# Reading a nanobody interface, one edit at a time

The starting design is a 119-residue nanobody set against a bacterial PAS fold-4 domain-containing protein. CDR1 lies along the target's first helix, CDR2 reaches from the end of that helix toward a second, and CDR3 covers the N-terminus and nearby strands.

Target: MIDEKVIEAFHIMWDSFPAPVRLIHKNKTVLAVNETAQSMGMKTEVPCFAIGTPEAHKGCMANEAITSNKAQVQHVGSEKIKYWLPVKDYPDVYVHYTITIDSAK

Starting design: EVQLVESGGGVVQPGRSLRLSCAASGFTIRYNDLSWVRQAPGKGLEWIGDIARNGGTNYNPSLKSLVTISRDDSTNTLYLQMNSLRAEDTAIYYCAKKYFRGGRWRTLWGKGTLVTVSS

Computed backbone of the complex, before any changes:
């Protein structure tokens, strides 16, 4: 059983974050979504690769985040930065989110 | 230890109302989606409804006018209010929560509480 405290901590820290954030198991199952993600219709209990387009999952760095135990950061074009964050003391899970940079032109 | 314990069942007359409770321990109901399900004698499981962690509720359309799901975060307790009870509402009532074990989502059930609607 995944420790319920990590799910609670995820919600405490991330529910107010203004972009969609997911807590994901190393087998790619989505364990929790923050309030922003929920309001956008994102679901738990599905594989993370079922979310978004195939192009959005190209170059996923989840395995590198888990095996290295270090945050992975990927710039996608000029408008997006993707993050995969390990969770201290919980090696079976990671946090994933994407920041979209608004180019006002 | 993660547990769900239902209470408030019993024998009631048709047309009466009844409120069931589900006490949760080992987790915080505020951060969880919770469900009510029932099983009438000799029948399969019937979904009654659920409450999302943001407080949003969904109900079985056939029961929607007769039931209300609520929770009290300060007592970590889920409720099911049932109105205008009928003989067909006789069932064991369970609360349920999803949990992750062995690489997959599973359902944790309470022990159930029996409601018997009898004249």
């Amino acid at each position: 059983m995944i420790d319920e405290k990590v799910i609670e901590a995820f919600h405490i820290m991330w529910d107010s974050f203004p972009a969609p954030v997911r807590l994901i198991h190393k087998n790619k199952t989505v364990l929790a979504v923050n309030e922003t993600a929920q309001s956008m219709g994102m679901k738990t209990e599905v594989p993370c690769f079922a979310i978004g387009t195939p192009e959005a999952h190209k170059g996923c760095m989840a395995n590198e985040a888990i095996t290295s135990n270090k945050a992975q950061v990927q710039h996608v074009g000029s408008e997006k930065i993707k993050y995969w964050l390990p969770v201290k003391d919980y090696p079976d899970v990671y946090v994933h989110y994407t920041i979209t940079i608004d180019s006002a032109k | 230890e993660v547990q769900l314990v239902e209470s408030g069942g019993g024998v009631v007359q048709p047309g009466r109302s009844l409120r069931l409770s589900c006490a949760a321990s080992g987790f915080t109901i505020r951060y969880n989606d919770l469900s009510w399900v029932r099983q009438a004698p000799g029948k399969g499981l019937e979904w009654i409804g659920d409450i999302a962690r943001n407080g949003g509720t969904n109900y079985n359309p056939s029961l929607k006018s007769l039931v209300t799901i609520s929770r009290d975060d300060s007592t970590n307790t889920l409720y099911l209010q049932m109105n205008s009870l009928r003989a067909e509402d006789t069932a064991i009532y369970y609360c349920a929560k999803k949990y992750f074990r062995g690489g997959r989502w599973r359902t944790l059930w309470g022990k159930g509480t029996l409601v018997t609607v009898s004249s």

Every structure and binding outcome here is computed, not measured. Residues are numbered sequentially along each chain, without an antibody scheme. Each step edits the best design so far, and its edits carry forward only where stated.

## 1. R53H and K98N

Do R53H and K98N undermine what the starting design does well?

Result: Yes, predicted binding is far worse. In CDR2, R53 forms a salt bridge with target D15, rests on H11, and hydrogen-bonds to Q38 and the V33 backbone. In CDR3, K98 only grazes target E45. The variant cannot be placed reliably. A shorter, mostly neutral histidine probably cannot sustain arginine's network, but either edit could contribute.

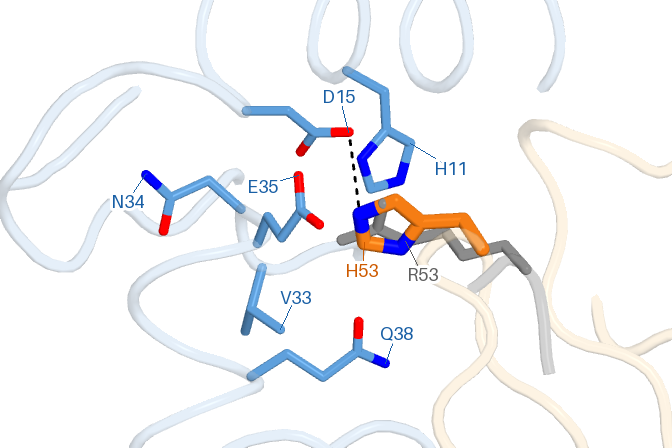
R53H near target H11, D15, V33 and Q38, with the old side chain gray, the new one orange and target residues blue. In every panel, a dashed line is a polar contact in that particular model; some don't hold up in repeat predictions, and the text doesn't count them.

## 2. T28V and F100I

If we introduce T28V and F100I, should we expect improvement?

Result: No, expect a decline. T28 in CDR1 hydrogen-bonds to target E8 through both backbone and side chain. F100 in CDR3 pairs its backbone with target I2 and nestles against I2, H25, T29 and L31. The edits remove a hydroxyl and an aromatic ring together, and the new pose is too uncertain to interpret.

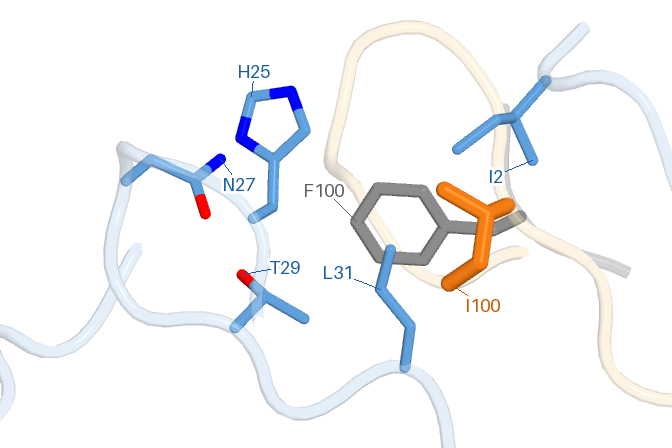
F100I among target I2, H25, N27, T29 and L31.

## 3. F27L and T28K

Would you say F27L and T28K push affinity up or down?

Result: Down, by prediction. In CDR1, F27 lies against target E4 while T28 bonds to E8. Lysine might seem suited to this acidic helix face, but no dependable pose emerges to show a new pairing.

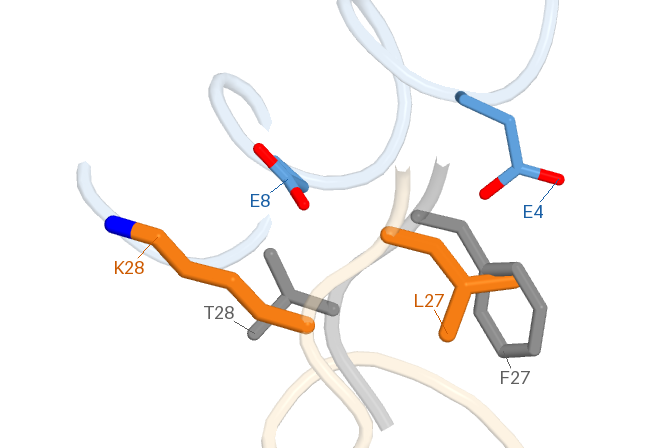
F27L and T28K beside target E4 and E8.

## 4. Y99V

Does Y99V undermine the existing interface?

Result: No, it is predicted to build on it, and the edit is kept. Y99 in CDR3 leans on target M1, whereas the smaller valine just brushes E4. These contacts do not explain the gain.

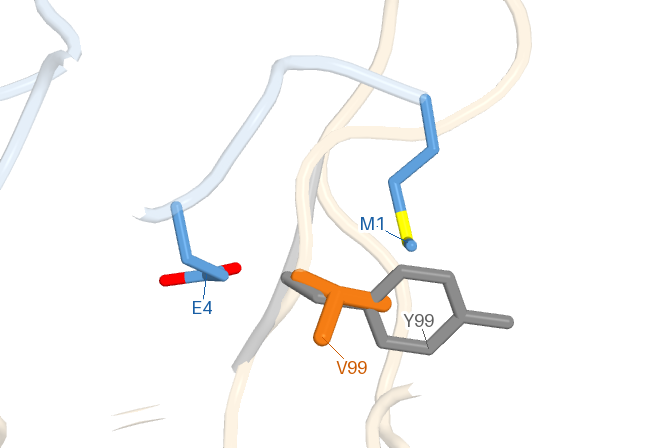
Y99V near target M1 and E4.

## 5. Y31K and K97Y

Should we expect Y31K and K97Y to improve the binder?

Result: No, expect a steep decline. Y31 in CDR1 covers target E8, H11 and I12, and K97 in CDR3 forms a salt bridge with target E4. The variant has no trustworthy pose. Losing the ring, the charge pair or both may loosen the hold on this helix.

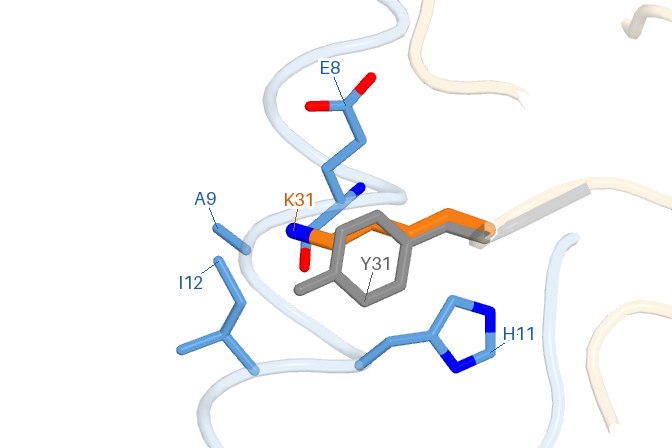
Y31K, laid onto the earlier design's pose, near target E8, A9, H11 and I12.

## 6. R53L

Which way do you think R53L moves affinity?

Result: Down, in the prediction. R53 makes polar contacts with target H11, D15, V33 and Q38. Leucine's placement is unresolved, but its side chain offers neither charge nor hydrogen bonds, which likely explains the loss.

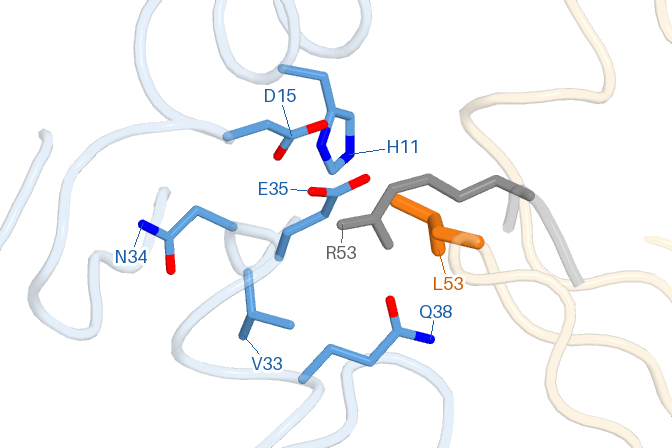
R53L facing target H11, D15, V33 and Q38.

## 7. N54L

Does N54L undercut the best design so far?

Result: No, modelled binding improves, and N54L joins Y99V. N54 in CDR2 hardly reaches target Q38, while leucine settles against both E35 and Q38. Those polar helix residues have nonpolar carbon stems, which plausibly give leucine a useful surface.

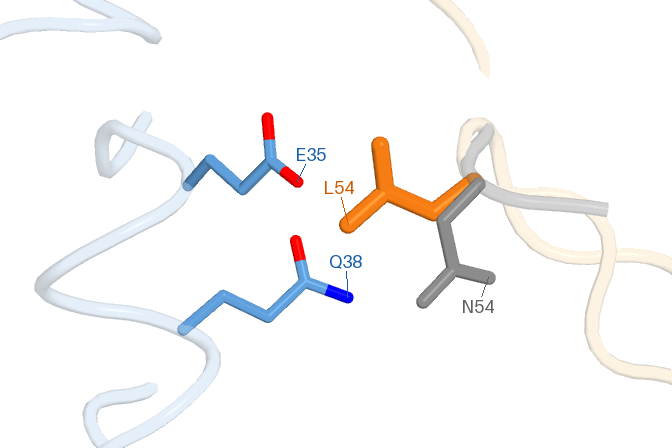
N54L beside target E35 and Q38.

## 8. F27P

If we introduce F27P, should the binder improve?

Result: No, expect a decline. Proline only skims target E4, where phenylalanine makes fuller contact. Elsewhere, T28 loses a hydrogen bond to target E8, Y31 leaves target I12, and V99 loses a contact it has by now made with target M1. Proline's constrained backbone may reshape CDR1 and shift the binder.

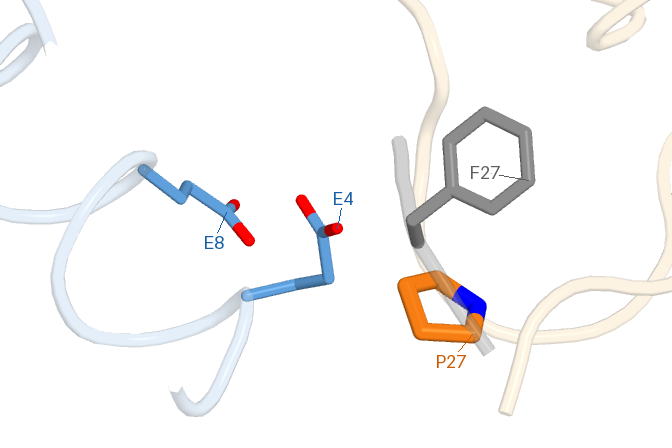
F27P near target E4 and E8.

## 9. W105Y

In your view, does W105Y raise or lower affinity?

Result: It lowers predicted affinity. W105 in CDR3 rests on target L31 and E45. Tyrosine keeps both contacts and adds a hydrogen bond to the L31 backbone, so the contacts leave the decline unexplained. An extra hydrogen bond does not guarantee a gain.

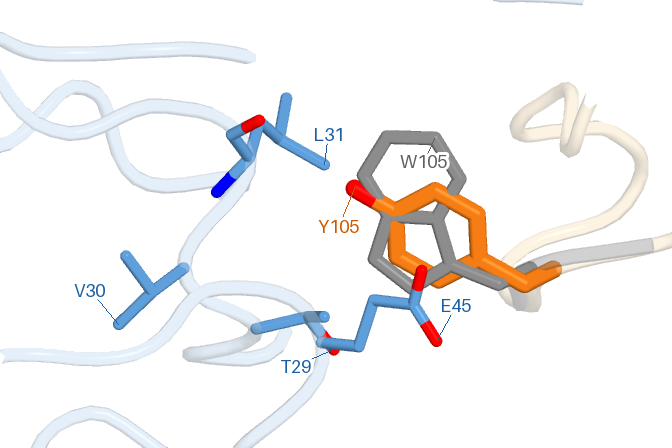
W105Y against target T29, V30, L31 and E45.

## 10. F27N and K97L

Do F27N and K97L undermine the hold on the target?

Result: Yes, the predicted loss is large. Both original residues meet target E4, F27 through its ring and K97 through its charge. No reliable pose remains. Leaving that glutamate without either partner is a plausible cause, though each edit's share is unknown.

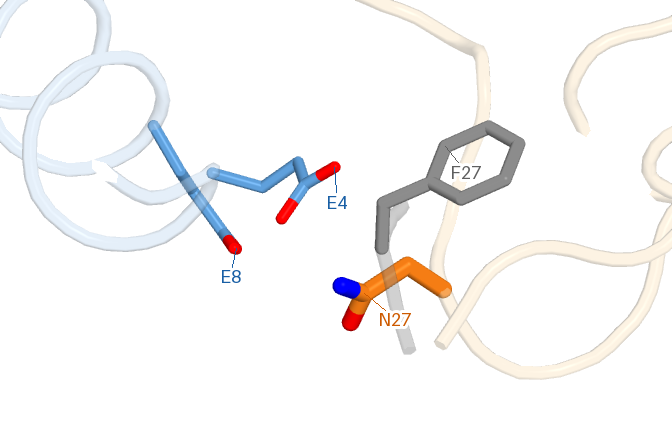
F27N beside target E4 and E8.

## 11. R53Y

Should we expect a better binder from R53Y?

Result: No, expect a decline. Tyrosine still touches target H11 and Q38, but the D15 salt bridge becomes a hydrogen bond, and the hydrogen bonds to H11, Q38 and V33 disappear. As with leucine, the site appears to prefer arginine's charged tip, which can serve several partners at once.

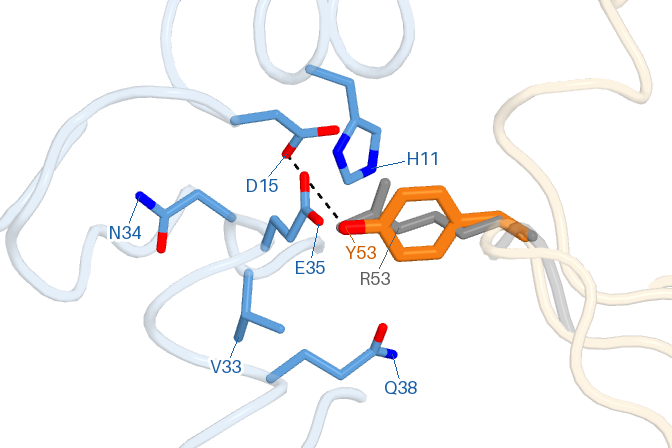
R53Y facing target H11, D15, V33 and Q38.

## 12. G103V

Would you guess G103V sends affinity up or down?

Result: Down, as computed. This CDR3 position keeps its backbone hydrogen bond to target N27, so the contacts offer no explanation. Glycine may allow a loop shape that branched valine strains.

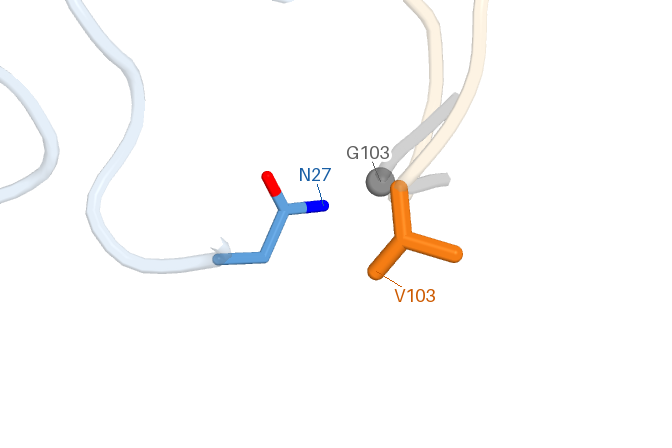
G103V next to target N27.

## 13. F100I

Does F100I alone undermine the best design so far?

Result: Yes, predicted binding falls sharply. Isoleucine still touches target I2 and L31, but loses H25, T29 and the backbone hydrogen bond with I2. The broad phenylalanine ring probably spans the strand surface while holding the loop in position for backbone pairing. New contacts, from binder V2 to target E4 and binder W105 to the target's V30 backbone, do not compensate.

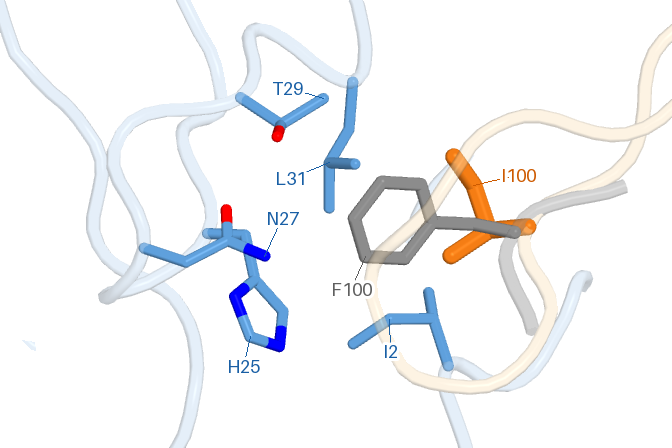
F100I surrounded by target I2, H25, N27, T29 and L31.

## 14. W105F

If we introduce W105F, should we expect improvement?

Result: No, expect no meaningful change, so W105 stays. Phenylalanine retains target L31 and E45 and also meets T29. Since this smaller ring is tolerated, tyrosine's cost in step 9 may come from its hydroxyl rather than its size.

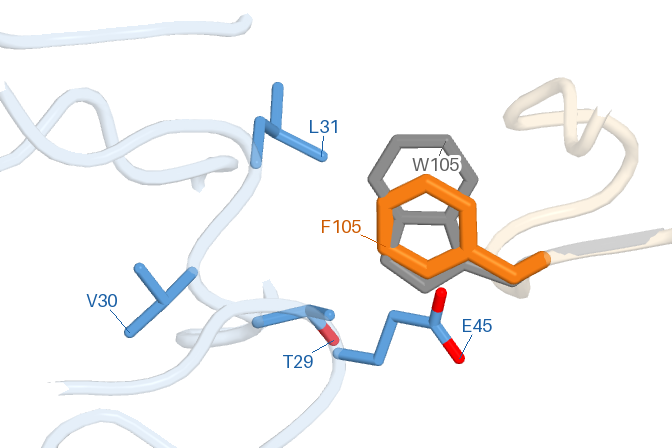
W105F against target T29, V30, L31 and E45.

## 15. T28A and G103V

Do you think T28A and G103V push affinity up or down?

Result: Down, by prediction. A28 gives up threonine's hydrogen bonds and scarcely meets target E8, while V103 keeps the backbone bond to target N27. G103V is already unfavorable alone, so the decline cannot be pinned on T28A.

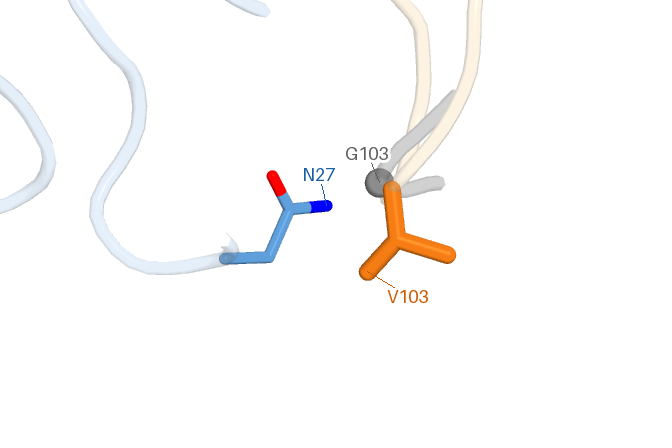
G103V beside target N27.

## 16. N32F and R101S

Do N32F and R101S undermine what the design already does well?

Result: No, they are predicted to build on it, and both are kept. N32 in CDR1 only grazes target E4, whereas phenylalanine lies across E4, I7 and E8. Position 101 in CDR3 touches target M1 before and after. Covering the hydrophobic I7 is a plausible source of the gain, but neither edit is tested alone.

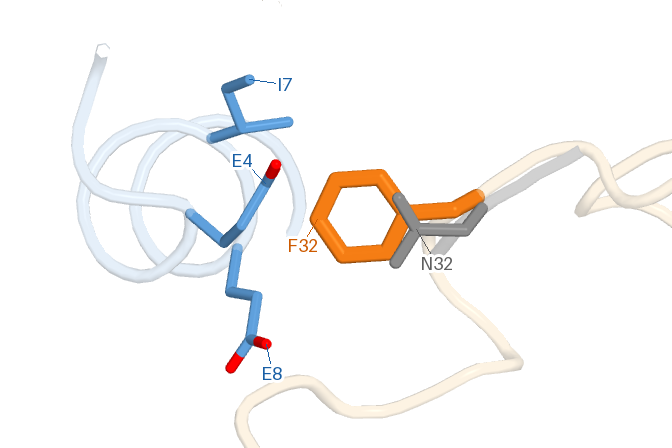
N32F against target E4, I7 and E8.

## 17. G26S

Should G26S be expected to improve the binder?

Result: No, expect about the same, so G26 stays. This CDR1 glycine brushes target E4, and serine makes no consistent contact. The position seems peripheral to the interface.

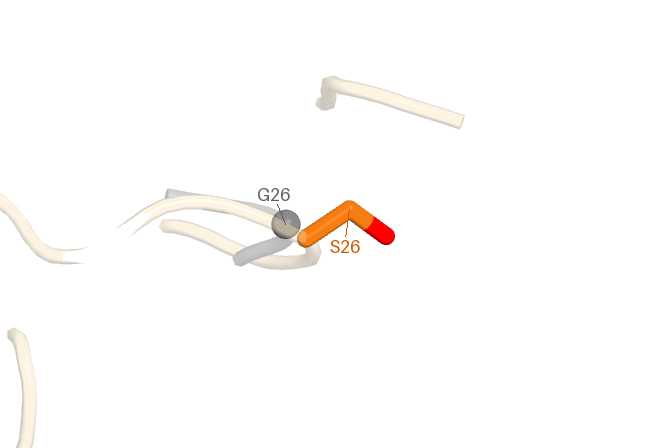
G26S, with no target residue close enough to be drawn.

## 18. T28G

Which way would you say T28G moves affinity?

Result: Neither way, it seems from the prediction, so T28 stays. Glycine loses the side-chain hydrogen bond to target E8 but keeps the backbone one. The threonine hydroxyl therefore looks dispensable, at least in this design.

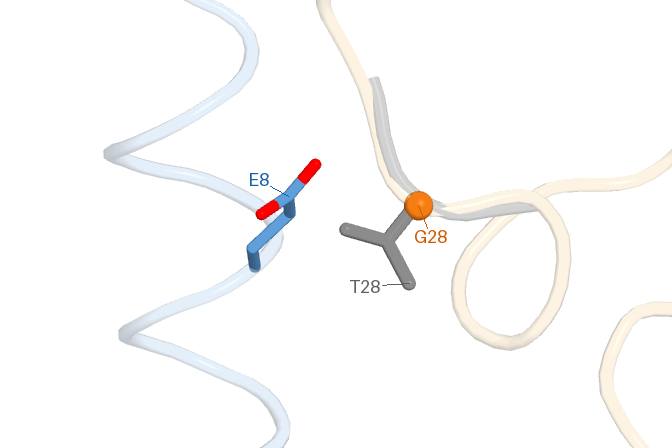
T28G next to target E8.

## What this target wants from a binder

The best design overall carries N32F, L54 from the N54L edit, Y99V and R101S. It is predicted to bind far better than the start, with moderate confidence in its modelled interface.

Final design: EVQLVESGGGVVQPGRSLRLSCAASGFTIRYFDLSWVRQAPGKGLEWIGDIARLGGTNYNPSLKSLVTISRDDSTNTLYLQMNSLRAEDTAIYYCAKKVFSGGRWRTLWGKGTLVTVSS

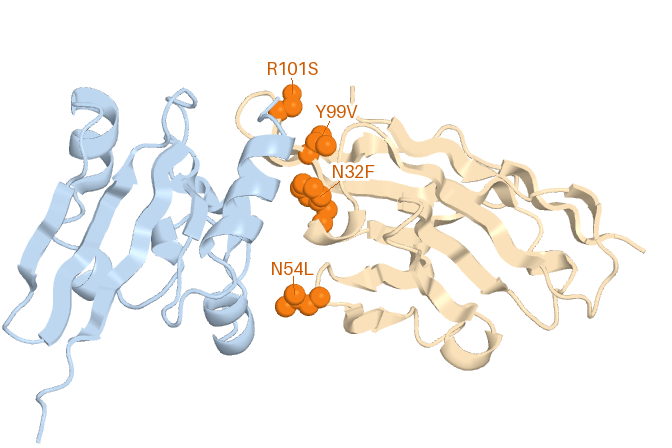
The whole final complex, with the target pale blue, the binder pale orange and side chains that differ from the start as orange spheres.

The predictions favor arginine at binder position 53 for the polar site around target D15, and phenylalanine at 100 for the patch formed by target I2, H25, T29 and L31. Beside these, they favor leucine at 54 against target E35 and Q38, glycine at 103 by target N27, and tryptophan or phenylalanine at 105 over target L31 and E45. Near target M1, valine is preferred to tyrosine at 99.

Along the target's first helix, the favored binder presents aromatic rings at 27, 31 and 32 and pairs K97 with target E4. Support for Y31, F32, K97 and S101 comes only from paired edits. Serine at 26 is tolerated, as is glycine at 28, which preserves the backbone bond to target E8.

The predictions argue against proline at 27, leucine or tyrosine at 53, isoleucine at 100, valine at 103 and tyrosine at 105, and against removing K97 together with the ring at 27 or 31.